Designing a minibinder for ribosomal protein bL21

This site on large ribosomal subunit protein bL21 mixes greasy side chains with polar and charged ones, spread over strands and loops. A helical binder must cover the oily parts without burying polar groups that then have no partner.

Target sequence: MYAVLQSGGKQHRVSEGQTVRLEKLDIATGETVEFDQVMMIANGDDIQIGGPFVTGGKITAEVVAHGRGDKVMIVKFRRRKYFRKHQGHRQWFTDVKITGIGA

Starting binder: GKKKELLRKFEFLTNILVELFMPSEDDFKALVNYLKKNFPDVSDYLDELKKAVKKLIKKGGGPEDFKKAIKKYLRKAKKAIKKAKQ

The two are predicted to dock like this:
Amino acid sequence: MYAVLQSGGKQHRVSEGQTVRLEKLDIATGETVEFDQVMMIANGDDIQIGGPFVTGGKITAEVVAHGRGDKVMIVKFRRRKYFRKHQGHRQWFTDVKITGIGA
Amino acid sequence: GKKKELLRKFEFLTNILVELFMPSEDDFKALVNYLKKNFPDVSDYLDELKKAVKKLIKKGGGPEDFKKAIKKYLRKAKKAIKKAKQ
């Protein structure tokens, strides 16, 4: 079972129990967040597609951590692109653990 | 209008399809069947995609091989939707 949510203008394929890194959310660690911008819910052959959002679609998650992503340059060892000198620039992220998917 | 909406939905679903295969073959197959049902004009291309994927499984293809094959046939299918009955 999986779903597609929209957060920070991006689509994320998620499954229950998965930790997903999203663009920063202003929600404290340990708090629950609900996503209603659910674009798709797939449970085996039962596939619901939103136009653009599934009616009644909801994804629940718990905020696990906040951080800054550009410090993980080593993790992207395989491909690294520097087109500009934007030293010290970092993107804030929020890691959330998916706790429920439903409509 | 409606052709543009159809193409947008097709592109959305096919982007999901490209990412699905490696985590779940069953989810990949379910979405392909959904696409065949809802976009009948591209059914032949989706059948060809299924054949290509089966061949890659037998060869032991890697994730990039599967993504490449999926994108190839989905690009052809998108073209067919654009050309369908004008």
């Amino acid at each position: 079972m999986y779903a597609v949510l929209q957060s920070g203008g991006k689509q994320h394929r998620v499954s229950e129990g998965q930790t997903v890194r999203l663009e920063k959310l202003d929600i404290a660690t340990g708090e629950t967040v609900e996503f209603d911008q659910v674009m798709m819910i797939a449970n085996g052959d039962d596939i619901q597609i939103g136009g653009p959002f599934v009616t009644g679609g909801k994804i629940t998650a718990e905020v696990v951590a906040h951080g800054r992503g550009d410090k993980v340059m080593i993790v992207k060892f395989r491909r690294r692109k520097y087109f500009r000198k934007h030293q010290g620039h970092r993107q804030w992220f929020t890691d959330v653990k998916i706790t429920g998917i439903g409509a | 209008g409606k052709k543009k909406e159809l193409l947008r939905k097709f592109e959305f679903l096919t982007n999901i399809l490209v990412e699905l295969f490696m985590p779940s073959e069953d989810d990949f197959k379910a979405l392909v069947n959904y696409l065949k049902k809802n976009f009948p004009d591209v059914s032949d291309y989706l059948d060809e995609l299924k054949k290509a994927v089966k061949k890659l499984i037998k060869k032991g293809g890697g994730p990039e091989d599967f993504k490449k094959a999926i994108k190839k046939y989905l690009r052809k299918a998108k073209k067919a939707i654009k050309k369908a009955k004008q």

The structures and binding effects here are presumably sensible estimates, but all are computed and none is measured. Each round mutates the binder and compares it with the parent, the best design so far.

Round 1. Binder E19, on helix 1, only grazes target R13. What does E19A do?

Result: A large predicted loss, with no reliable binding pose. So faint a contact does not explain this, though glutamate may offer a favorable charge near the arginine.

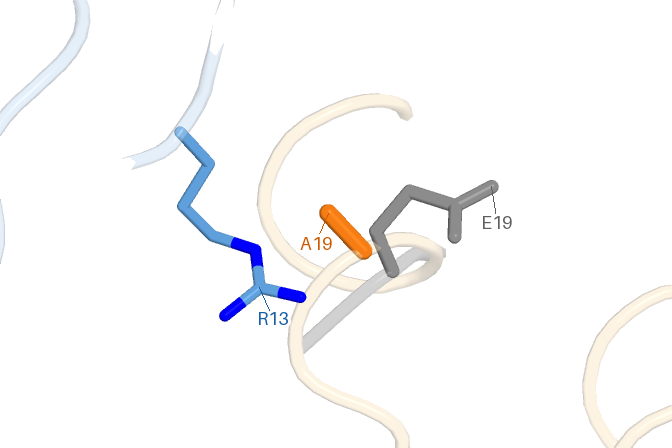
E19A near target R13, with the old side chain gray, the new one orange and target residues blue. Throughout, dashed lines are the polar contacts of just the one model drawn; the text goes by what most predictions agree on, which may be fewer bonds.

Round 2. Binder I16 rests against target Y2, V4 and M40. How does I16M fare?

Result: Predicted binding falls. Methionine just brushes target V4 and M40, and binder L13 loses target M40. A flexible chain probably fills this spot less snugly than branched isoleucine.

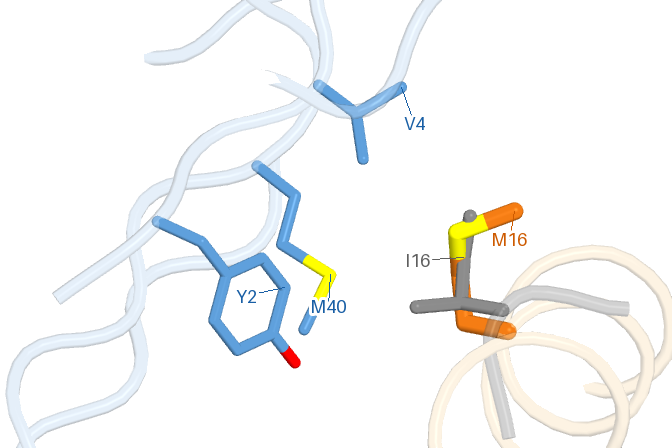
I16M with target Y2, V4 and M40.

Round 3. Binder L13 touches target M40 and I49. What happens with L13W?

Result: The predicted loss is large, and the binder finds no dependable placement. Tryptophan is hydrophobic but probably too bulky here.

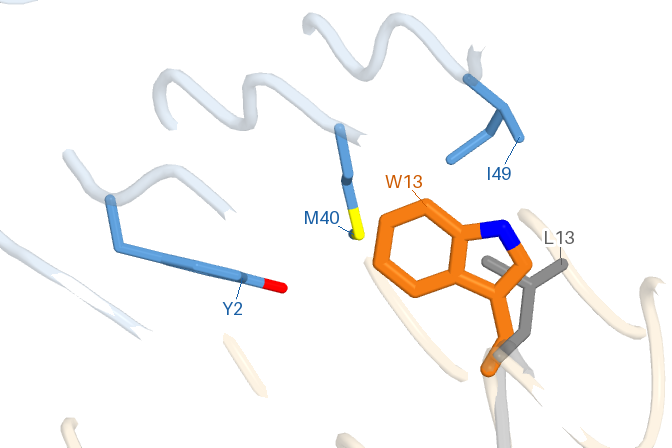
L13W with target Y2, M40 and I49.

Round 4. Binder L20 leans on target Y2. What follows from L20F?

Result: Predicted binding holds about level, so the parent stays. The ring meets target Q11 and R13 instead. Binder F12 gains target I49 while binder I16 loses target Y2, perhaps an even trade.

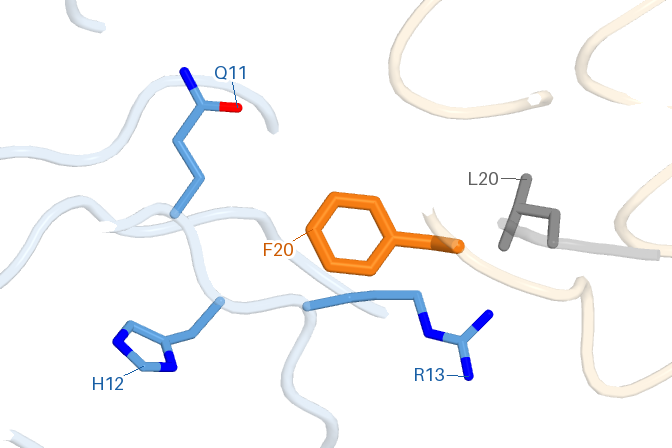
L20F with target Q11, H12 and R13.

Round 5. Binder I16 still covers target Y2, V4 and M40. What about I16N?

Result: A large predicted loss, leaving the pose uncertain. Burying an amide against greasy side chains likely costs hydrogen bonds to water. Together with round 2, this suggests that both shape and hydrophobicity matter here.

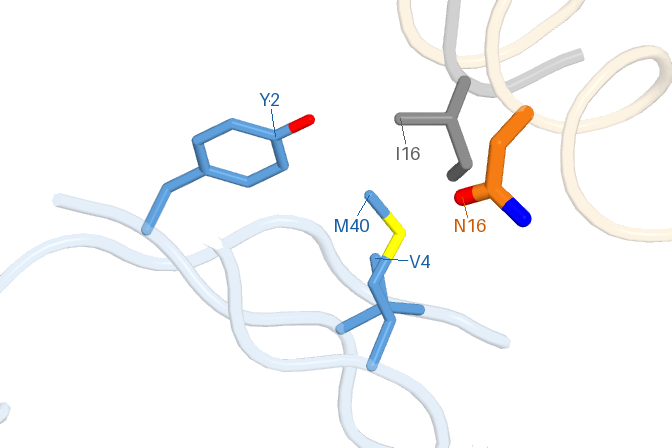
I16N with target Y2, V4 and M40.

Round 6. Binder K83, on helix 4, has no lasting target contact. What does K83R change?

Result: The prediction hardly moves, and the mutation is dropped. Arginine keeps the charge and also stays off the target, although binder E19 gains a backbone hydrogen bond with target R13.

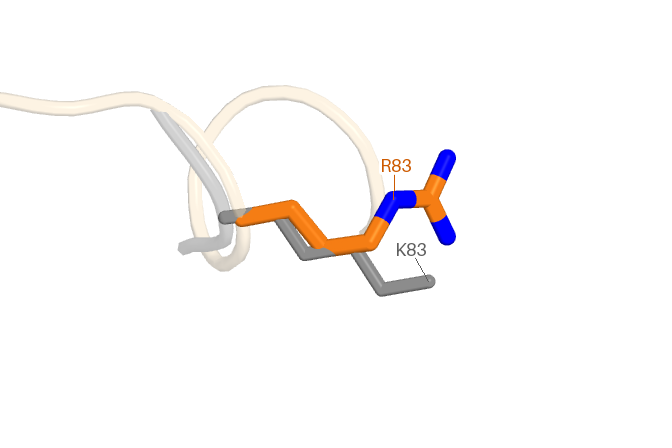
K83R, with no target residue close enough to draw.

Round 7. Binder F12 lies against target V4, M39 and M40. How does F12T compare?

Result: A predicted gain, and F12T enters the parent. Threonine touches target M39, I49, G50 and P52 and hydrogen-bonds to the G50 backbone. Binder R8 reaches target G51, and binder L20 moves from target Y2 to V4 and Q11, while binder L13 and I16 shed some packing. The smaller, polar side chain may let the helix settle against the loop, whose glycines leave backbone accessible.

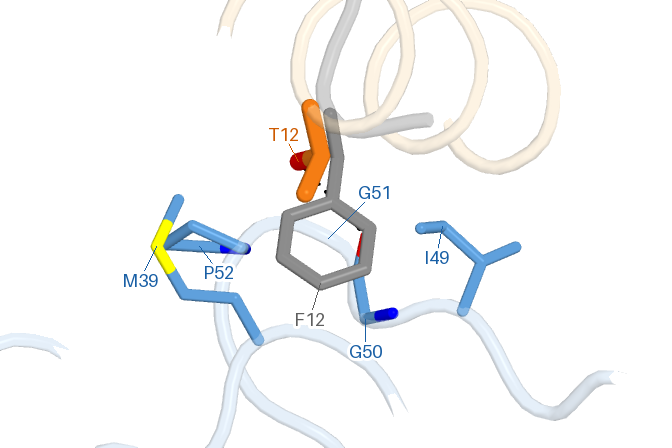
F12T with target M39, I49, G50, G51 and P52.

Round 8. Binder P23, at the end of helix 1, contacts target R13. What comes of P23Q?

Result: Predicted binding improves, and the mutation is kept. Glutamine still touches target R13. Binder N15 and E19 gain target Q11, and E19 also reaches target H12, though binder T12 and L20 lose some packing. Removing proline may relax the helix end beside this polar strand.

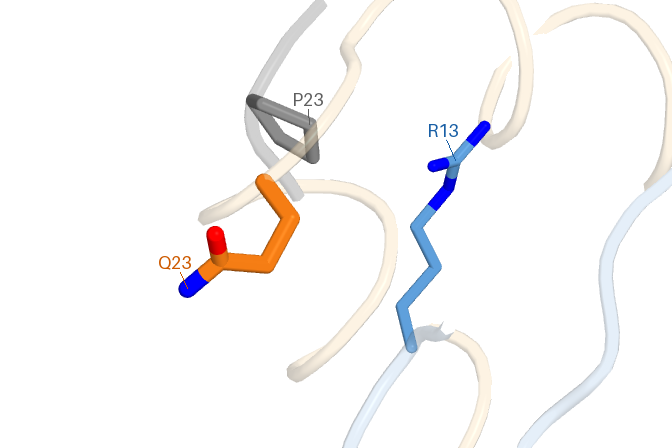
P23Q with target R13.

Round 9. Binder Y34, on helix 2, touches target I47 and I49 and hydrogen-bonds to the I47 backbone, while binder E48 has no stable contact. What do Y34W and E48Q do together?

Result: The pair brings a predicted gain, and both carry forward. Tryptophan keeps both isoleucine contacts and bonds to the backbone of target D45 instead, while binder Q48 stays off the interface. A broad ring with a hydrogen-bond donor plausibly suits this edge, but neither mutation is tested alone.

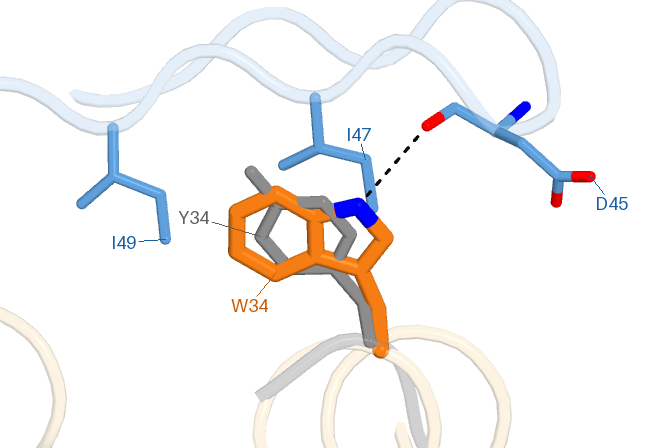
Y34W with target D45, I47 and I49.

Round 10. Binder L13 now touches target I49, and binder L20 touches target Y2, R13 and M40. How do L13V and L20S fare?

Result: A predicted loss. Valine retains target I49, but serine trades its predecessor's packing for a hydrogen bond to target Q11, and other helix 1 contacts shift. Since phenylalanine was tolerated at position 20, lost bulk there is a plausible cause, though valine may share the blame.

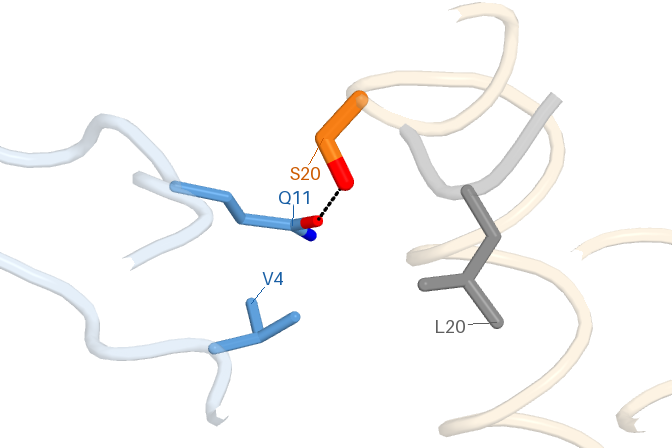
L20S with target V4 and Q11.

Round 11. Binder E11 makes no persistent contact, while binder T12 touches target M39 and P52 and bonds to the G50 backbone. What happens with E11D and T12F?

Result: Together they give a large predicted loss. Phenylalanine sits on target G51 and P52 without that bond, and aspartate stays off the target. Binder R8 loses target G51, while binder K9 gains a bond to the target's I49 backbone. This agrees with round 7, although aspartate, a poorer helix former, could contribute.

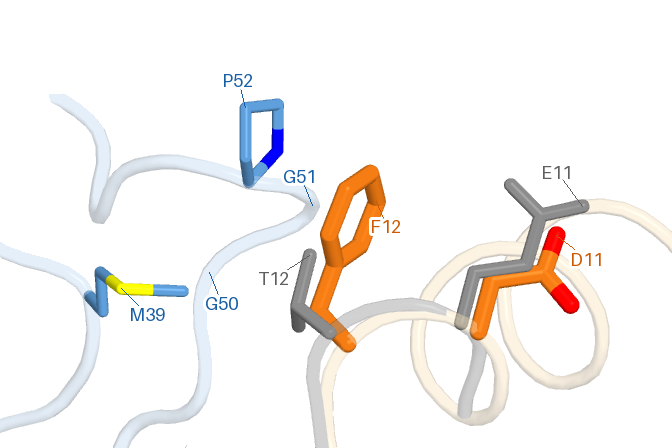
T12F and E11D with target M39, G50, G51 and P52.

Round 12. Binder E19 now touches target Q11, H12 and R13 and bonds to the R13 backbone. What does E19T do?

Result: A predicted gain, making this the new parent. Threonine touches only target Q11, but binder Q23 now bonds to that residue's backbone. Binder K9 bonds to the target's I49 backbone and touches G50, while binder R8, T12 and L13 each lose a contact. A shorter polar side chain may let its neighbors reseat. Alanine's loss came in a different parent, so the two are not directly comparable.

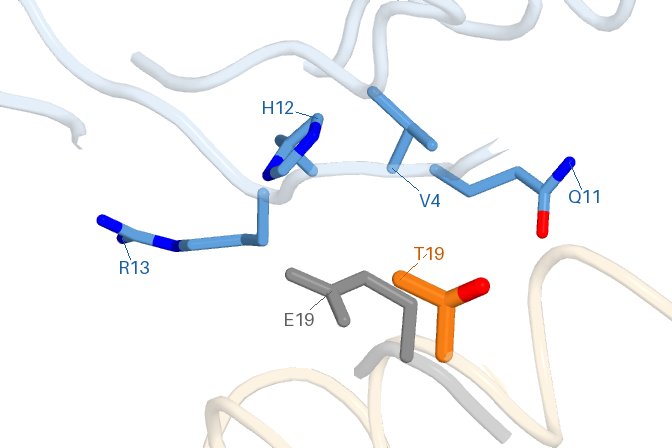
E19T with target V4, Q11, H12 and R13.

Round 13. Binder S24, in the loop after helix 1, touches target R13. What about S24N?

Result: No appreciable predicted change, so serine stays. Asparagine, also small and polar, keeps the contact.

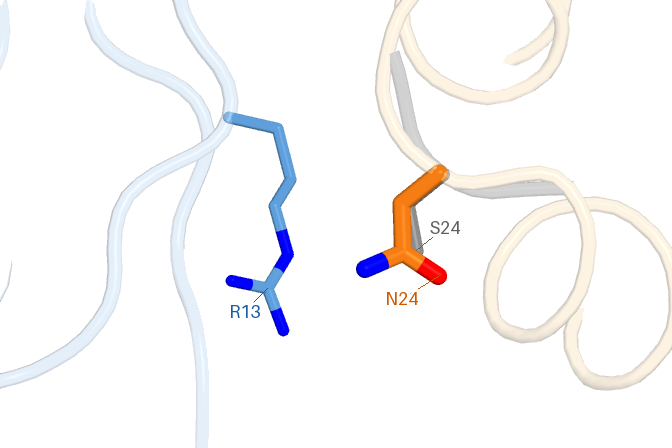
S24N with target R13.

Round 14. Binder A30, on helix 2, has no regular target contact. How does A30G compare?

Result: The two are about even in predicted binding, and alanine remains. Glycine makes no contact either, and any cost to the helix does not show.

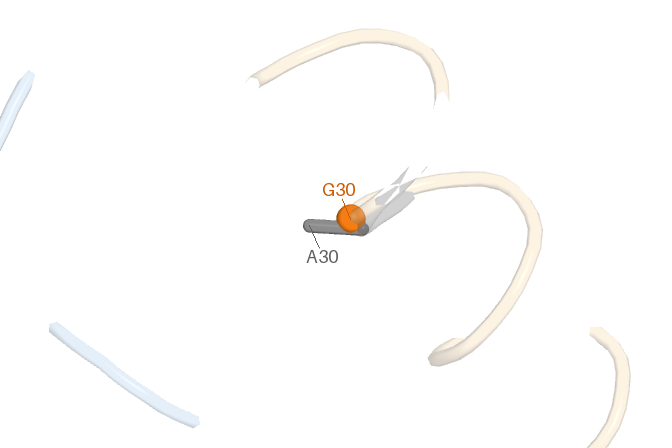
A30G, with no target residue near enough to draw.

Round 15. Binder S24 still lies against target R13. What follows from S24T?

Result: This one is a predicted loss. Threonine only skims target R13. Because asparagine was tolerated, branching next to the backbone is a likelier problem than size.

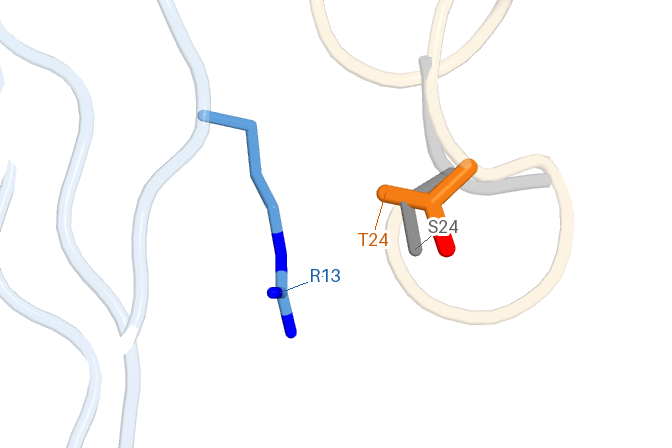
S24T with target R13.

Round 16. Binder K9 touches target I49, G50 and G51 and bonds to the I49 backbone, while binder L31 covers target M40 and I47. What do K9N and L31E do?

Result: Predicted binding suffers a large loss. Asparagine keeps the bond and both glycines but loses packing with target I49. Glutamate gives up target I47, touches Y2 and M40, and bonds to Y2. A charge on this greasy patch is probably costly, but the two effects cannot be separated.

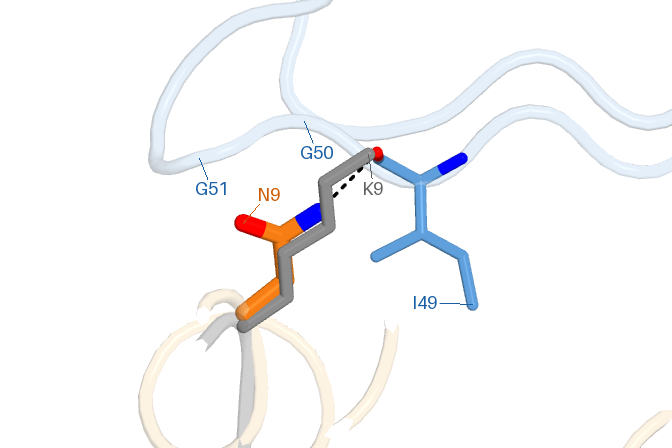
K9N with target I49, G50 and G51.

The best design carries F12T, E19T, P23Q, Y34W and E48Q. It shows a large predicted gain over the start, and its interface is modelled with confidence.

Final binder: GKKKELLRKFETLTNILVTLFMQSEDDFKALVNWLKKNFPDVSDYLDQLKKAVKKLIKKGGGPEDFKKAIKKYLRKAKKAIKKAKQ

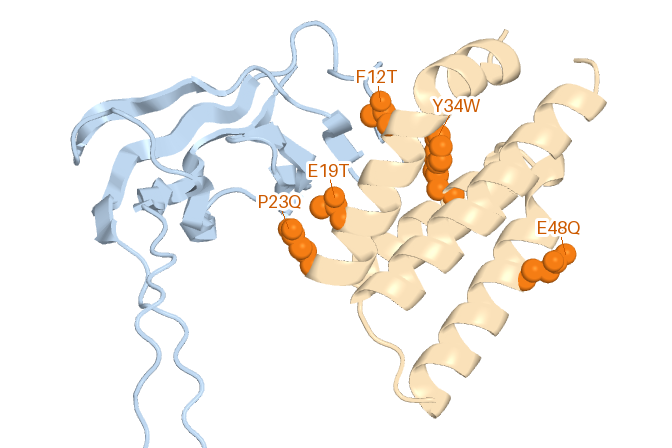
The final complex, with the target pale blue, the binder pale orange and side chains that differ from the start as orange spheres.

What does this target want? The predictions favor a hydrophobic center with polar edges. In the center, binder I16, L20 and L31 cover target Y2, M39, M40 and I47, with branched isoleucine preferred at 16 and some bulk apparently useful at 20. At one edge, they favor a small threonine at binder position 12, against target M39 and P52, while binder K9 and W34 bond to the backbones of target I49 and D45. At the other, binder T19, Q23 and S24 meet target Q11 and R13, and binder D27 forms a salt bridge with that arginine.

The predictions disfavor tryptophan at binder position 13, methionine or asparagine at 16, alanine at 19 and threonine at 24. With less certainty, because they come from paired mutations, they also argue against serine at 20, a charge at 31 and a shorter side chain at 9.